Engineer: The target is a bacterial NAD(P)-dependent oxidoreductase, possibly one domain of it: MIGAANEAGVSRLVWLSSFGVGETFDWSSAAQKTIYRTLLRSIYADKEIADDRIRSSGLDWTVVYPTRLTHGPAKGTYSTGDRLPMKGNPTISRADVAAFMHQAAHGSEWIHRSPVITD

The starting minibinder is: EEIEELIDEAAGLIIIRLPDDPDRIRAARWRRRYFEFYDDDSKEYRVGSVSELIRLFRELERRER

Structure prediction before any mutation:
Amino acid sequence: MIGAANEAGVSRLVWLSSFGVGETFDWSSAAQKTIYRTLLRSIYADKEIADDRIRSSGLDWTVVYPTRLTHGPAKGTYSTGDRLPMKGNPTISRADVAAFMHQAAHGSEWIHRSPVITD
Amino acid sequence: EEIEELIDEAAGLIIIRLPDDPDRIRAARWRRRYFEFYDDDSKEYRVGSVSELIRLFRELERRER
């Protein structure tokens, strides 16, 4: 899978995961942990496998960890970072996530980083 | 705009920038067992790996030219 991508000349890959997957689970609030362990456990386990494969790929990867997705316009006020404090169950709009992923794909700032993004 | 439509809370999304056209990105929705992509004619493609997805995107790009 990943080796064929290298041979095809693809180097830049931005992968949308979910906050609560992998190490980000330990950073989550009590409310978030309850939701992740009960309702989302199976898909988060699958995403963790995908996250690990992406990070071990040798590509110019970025793994994005958005908090709870909402509908609404892009506000451009979201926070990003390798780790962000969590209180309750914060959200981010799909429009802001799309804007961030587009920016990340066209730049180099987030190569080999796993930003958390939340409003 | 197309990226926003592909974002789904329960699913993943992959965005790839091909070296042939660095200003154009390609996106596919992850459905746990496969990646899902729709072309301009709304034809659905399902591929089981990133490498198959990249080959599909490069083949479709060649056909557009």
């Amino acid at each position: 899978m990943i080796g064929a991508a290298n041979e095809a000349g693809v180097s830049r890959l931005v992968w949308l995961s979910s906050f609560g997957v992998g190490e980000t689970f330990d950073w989550s609030s009590a409310a978030q942990k309850t939701i992740y362990r009960t309702l989302l456990r199976s898909i988060y386990a699958d995403k963790e496998i995908a996250d690990d494969r992406i990070r071990s790929s040798g590509l110019d990867w970025t793994v994005v960890y958005p908090t709870r997705l909402t509908h609404g316009p892009a506000k451009g006020t979201y926070s990003t970072g390798d780790r962000l404090p969590m209180k309750g169950n914060p959200t981010i709009s799909r429009a802001d996530v799309a804007a961030f992923m587009h920016q990340a794909a066209h730049g180099s700032e987030w190569i080999h980083r796993s930003p958390v993004i939340t409003d | 705009e197309e990226i926003e439509e592909l974002i789904d809370e329960a699913a993943g999304l992959i965005i790839i920038r091909l070296p042939d056209d660095p200003d154009r990105i390609r996106a596919a929705r992850w459905r746990r067992r496969y990646f899902e992509f729709y072309d301009d004619d709304s034809k659905e493609y399902r591929v089981g790996s990133v490498s198959e997805l990249i080959r599909l995107f490069r083949e479709l790009e060649r056909r557009e030219r």

Analyst: Every structure and outcome here is predicted, and none rests on a binding measurement.

Engineer: Tighter or looser binding after I15V, L18F and I25L?

Analyst: Much tighter, by prediction, so this becomes the parent. Binder Leu25 extends its contact from target His106 to His102 and Ala105, and the larger Phe18 rests against target Val10. Binder Val15 keeps its backbone hydrogen bond to target Val14 and its contact with Met101. Broader packing may explain the gain, though no single edit can claim it.

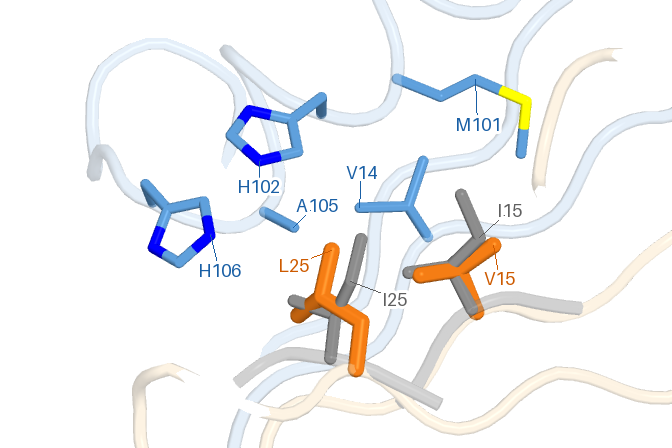
I15V and I25L near target Val14, Met101, His102, Ala105 and His106, with old side chains gray, new ones orange and target residues blue. These views use one predicted model apiece and draw its polar contacts as dashes; the text goes by what most predictions agree on, which may be fewer bonds.

Engineer: Are R32N and S51A likely to hurt the interaction?

Analyst: No, they should help, and both carry forward. Binder Asn32 bonds to target Asp46 through its backbone, as arginine did, and position 51 has no lasting contact either way. Binder Trp30 picks up target Ile49, but the contacts don't clearly explain the gain.

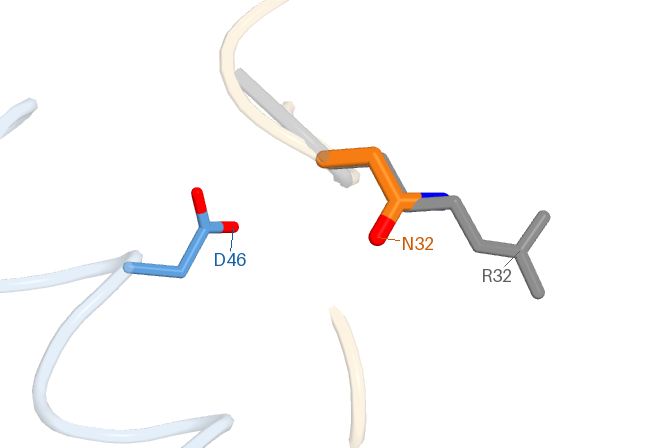
R32N beside target Asp46.

Engineer: Before I order L13V, W30H and V50L, do they hurt binding?

Analyst: Yes, predicted binding suffers badly. Binder Trp30 spreads over target Trp15, Asp46, Ile49, Ala50 and Arg53 and hydrogen-bonds to Asp46. Histidine keeps only Trp15, probably being too small to span the patch. Binder Val13 adds target Met101, while position 50 trades target Leu13 for Met1.

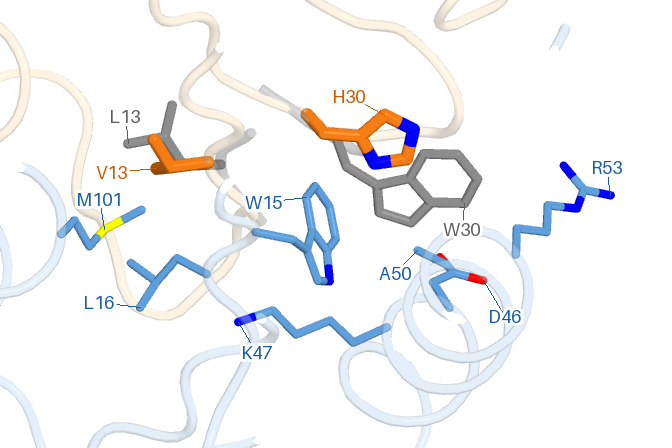
W30H and L13V near target Trp15, Leu16, Asp46, Arg53 and Met101.

Engineer: Are L13M, L25K and V50A predicted to strengthen or weaken binding?

Analyst: To weaken it greatly, with no reliable placement of the binder. In the parent, these positions touch target Leu16, His102 and His106, and Leu13, respectively. Adding charge at 25 and shrinking 50 could both cost nonpolar packing, but that is conjecture.

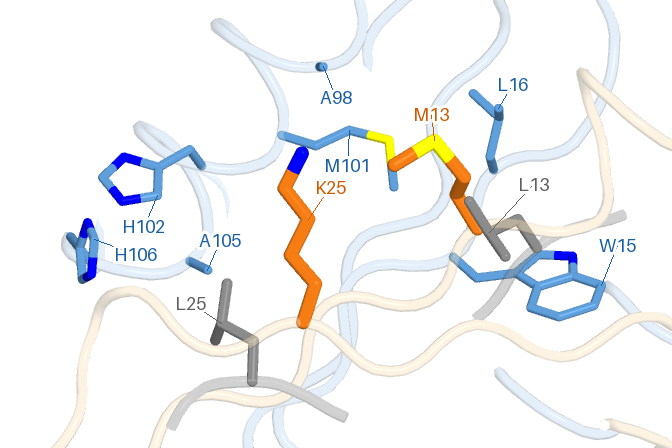
L13M and L25K near target Leu16, His102 and His106.

Engineer: Would G12S and L13V be worth keeping?

Analyst: No, predicted binding declines. Binder Ser12 gains contact with target Trp15 and a hydrogen bond to the Leu16 backbone, and Val13 adds target Met101. However, binder Ile3 loses target His102 and Ile14 loses target Ile54. New local contacts may come at a cost elsewhere.

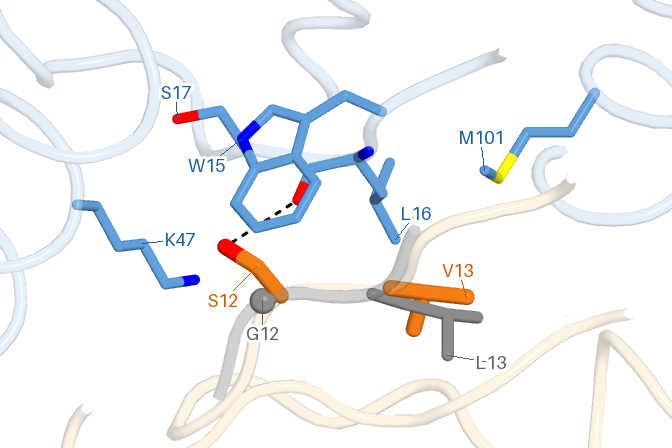
L13V and G12S near target Trp15, Leu16 and Met101.

Engineer: Tighter or looser after E9F, R17M and P22I?

Analyst: Far looser in the model, and the binding position is uncertain. Binder Glu9 normally hydrogen-bonds to the backbone of target Leu69, and Arg17 to that of target Ala105. Neither replacement side chain can do the same, which may matter. Binder Pro22 only grazes target His106.

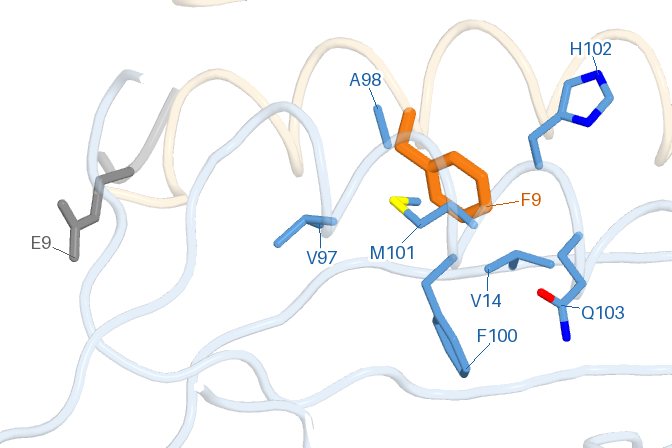
E9F overlaid on the parent's pose, with target Val97, Ala98 and Met101.

Engineer: Are L13V and W30H by themselves likely to hurt?

Analyst: Yes, they likely hurt a lot, so the earlier loss doesn't require V50L. Binder Val13 still pairs with target Leu16, but His30 again retains only target Trp15, making the missing tryptophan the main suspect.

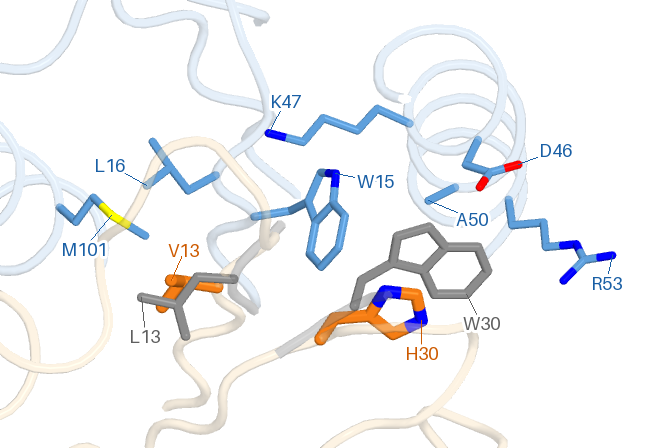
W30H and L13V near target Trp15, Leu16, Asp46 and Ala50.

Engineer: Before I order I3T and F18Y, do they hurt binding?

Analyst: Yes, severely by prediction, and no dependable complex emerges. In the parent, binder Ile3 lies against target Ala98 and His102, and Phe18 against target Ser11. Both edits introduce a hydroxyl, which can be costly to bury without a partner.

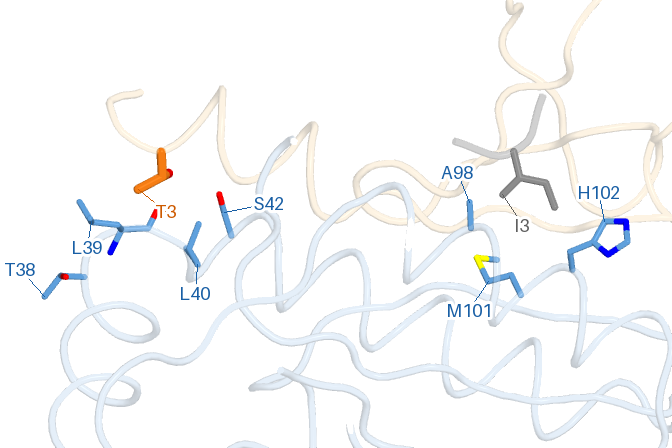
I3T overlaid on the parent's pose, with target Ala98, Met101 and His102.

Engineer: Do E9D, I16F and L25F strengthen or weaken binding?

Analyst: They're predicted to weaken it. Binder Phe16 adds target Val10 and Phe25 adds target Ala105, but the shorter Asp9 loses the hydrogen bond to target Leu69. Binder Arg17 also loses its backbone pairing with target Arg12. Extra packing apparently fails to compensate.

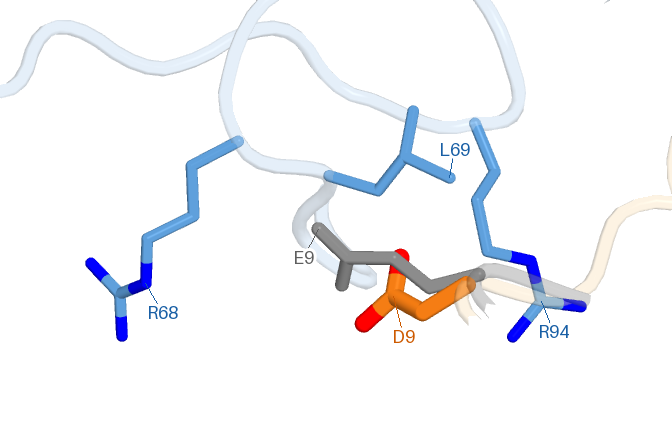
E9D near target Arg68, Leu69 and Arg94.

Engineer: Would A11W and W30N be worth adopting?

Analyst: No, modelled binding falls sharply. Binder Trp11 loses alanine's backbone hydrogen bond to target Lys47, perhaps because of its bulk. Binder Asn30 touches only target Trp15, so a small polar side chain doesn't recover the bonds to Asp46.

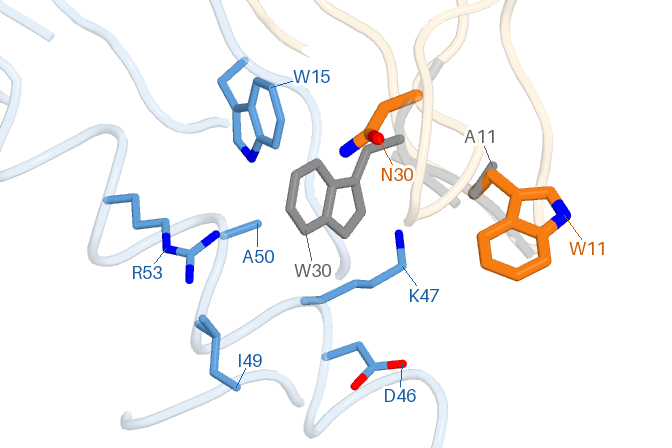
W30N and A11W near target Trp15, Asp46 and Lys47.

Engineer: Tighter or looser with E9Q, P19K and W30V?

Analyst: Much looser, as computed. Binder Val30 also keeps only target Trp15, so being nonpolar seems insufficient there. Binder Gln9 loses the hydrogen bond to target Leu69 despite matching glutamate's length, hinting that charge matters. Binder Lys19 does gain a backbone bond to target Gly9.

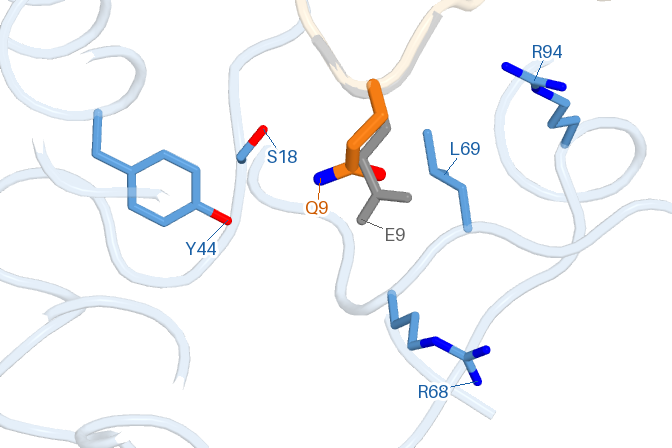
E9Q near target Arg68, Leu69 and Arg94.

Engineer: Are E1D, I16S and F35Y likely to hurt the interaction?

Analyst: Yes, probably a great deal, with no trustworthy bound arrangement. Binder Glu1 and Phe35 hardly reach the target, whereas Ile16 sits against target Leu13. A small polar serine could forfeit that hydrophobic contact.

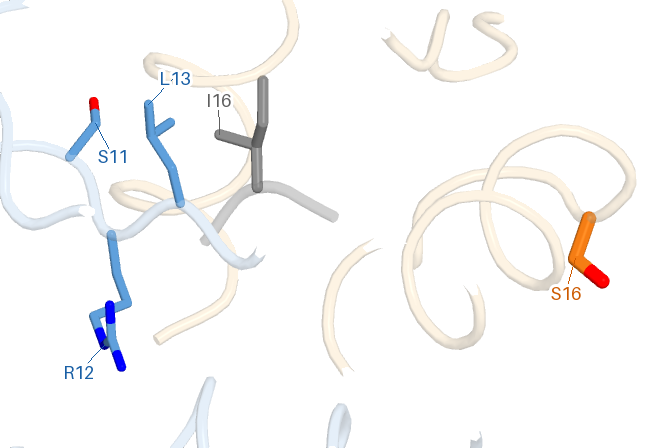
I16S overlaid on the parent's pose, with target Ser11, Arg12 and Leu13.

Engineer: Before I order I3V, V15W and R33E, do they hurt binding?

Analyst: Yes, predicted binding suffers. The shorter binder Val3 lets go of target Ala98 and His102. Binder Trp15 reaches that histidine while Leu25 loses it, suggesting crowding. Binder Glu33 keeps arginine's contacts but puts negative charge near target Asp46.

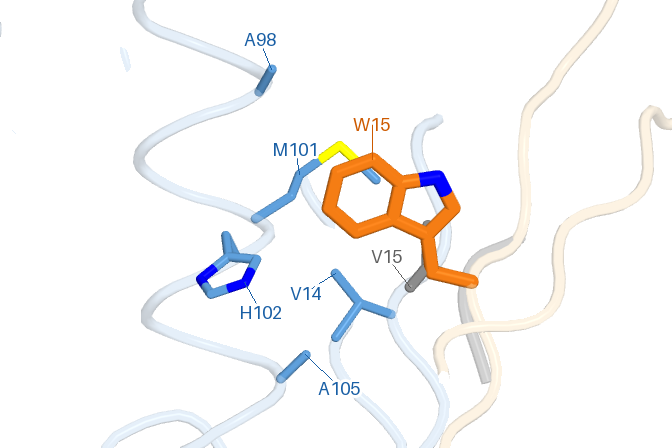
V15W near target Val14, Met101 and His102.

Engineer: Do E2T, I16L and P19K strengthen or weaken binding?

Analyst: They're predicted to strengthen it, giving a new parent. Unlike proline, binder Lys19 has a backbone NH, and it pairs with target Gly9 while its side chain hydrogen-bonds to the Ala8 backbone. Binder Arg17 gains bonds to target Ser11, Leu16 stays on target Leu13, and Thr2 makes no stable contact. Extended backbone pairing is a plausible cause. The earlier loss with P19K may therefore reflect its companion edits.

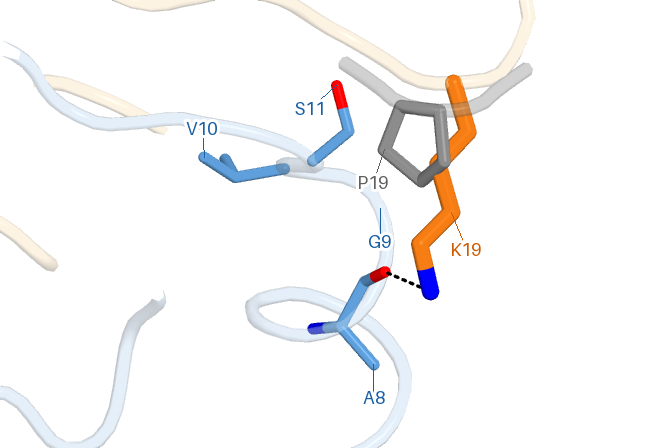
P19K beside target Ala8, Gly9, Val10 and Ser11.

Engineer: Would E9V and L13Q be worth keeping?

Analyst: No, expected binding drops steeply. Binder Val9 loses the hydrogen bonds to target Lys47 and Leu69. Binder Gln13 stays paired with target Leu16 but sets a polar group against it. Binder Ile3 and Glu4 also lose contacts on the target helix spanning Arg94 to Ala98.

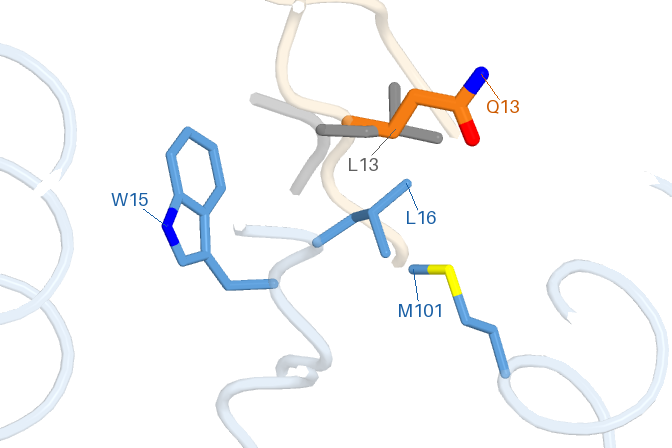
L13Q near target Trp15, Leu16 and Met101.

Engineer: Tighter or looser after E4R, L16A and G48L?

Analyst: Far looser by prediction, with the placement unresolved. Binder Arg4 could repel target Arg94, which glutamate touches, and Ala16 offers little to target Leu13. Binder Gly48 bonds to target Arg53 through its backbone, in a loop that may not accommodate leucine. Any of these could contribute.

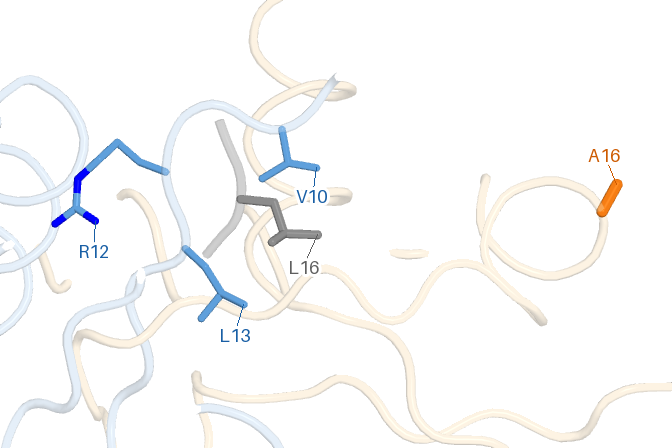
L16A overlaid on the parent's pose, with target Val10, Arg12 and Leu13.

Engineer: Are L13V, R31T and R65Q likely to hurt?

Analyst: Yes, they likely do. Binder positions 31 and 65 have little or no target contact. Binder Val13 gains target Met101 while Val15 loses it, and Trp30 loses its bond to the target Asp46 backbone. Every variant with L13V fares worse, though that edit never appears alone.

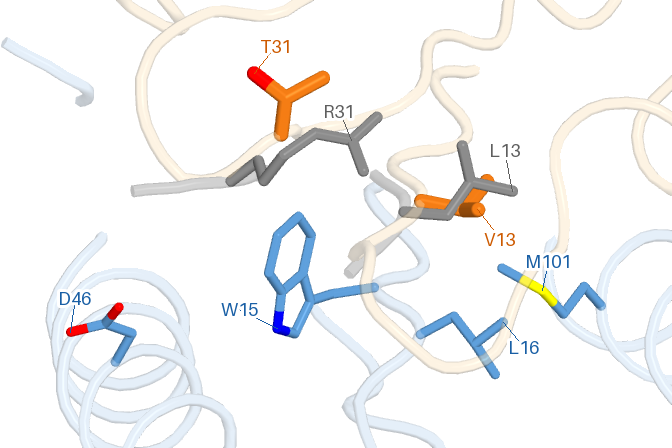
L13V and R31T near target Trp15, Leu16, Asp46 and Met101.

Engineer: Which design is best overall?

Analyst: The one carrying E2T, I15V, I16L, L18F, P19K, I25L, R32N and S51A. Its interface is confidently modelled, and its predicted binding far exceeds that of the start: ETIEELIDEAAGLIVLRFKDDPDRLRAARWRNRYFEFYDDDSKEYRVGSVAELIRLFRELERRER

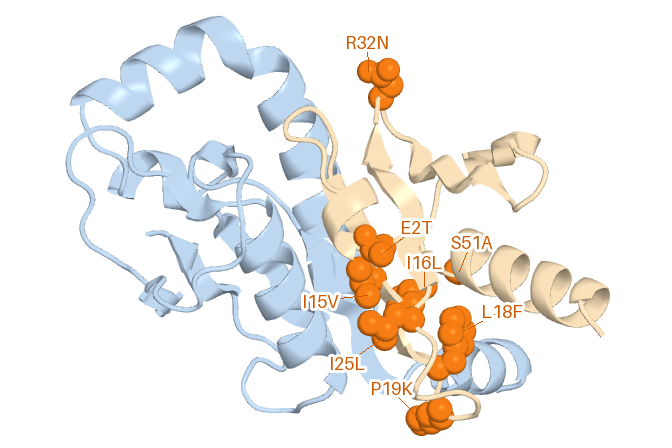
The final complex, with the target pale blue, the binder pale orange and side chains that differ from the start as orange spheres.

Engineer: What does this target want from a binder?

Analyst: The predictions favor a binder strand paired with the target's Ser11 to Leu16 strand, through the backbones of binder positions 13, 15 and 17, and extended by Lys19 to target Gly9. Along it they favor binder Leu13, a compact Val15, leucine or isoleucine at 16, Arg17 and Phe18.

On one flank, binder Ile3, Ile7 and Leu25 supply nonpolar packing against the target helix from Arg94 to His106, with Glu4 beside target Arg94. On the other, binder Trp30 offers a broad ring and hydrogen bonding around target Asp46. Binder Glu9 suits the backbone of target Leu69.

The predictions disfavor shrinking binder Trp30, replacing Glu9 or Leu13, putting small or polar residues at 3 and 16, and adding bulk at 11 or 15. Since the edits come in groups, each preference remains an inference.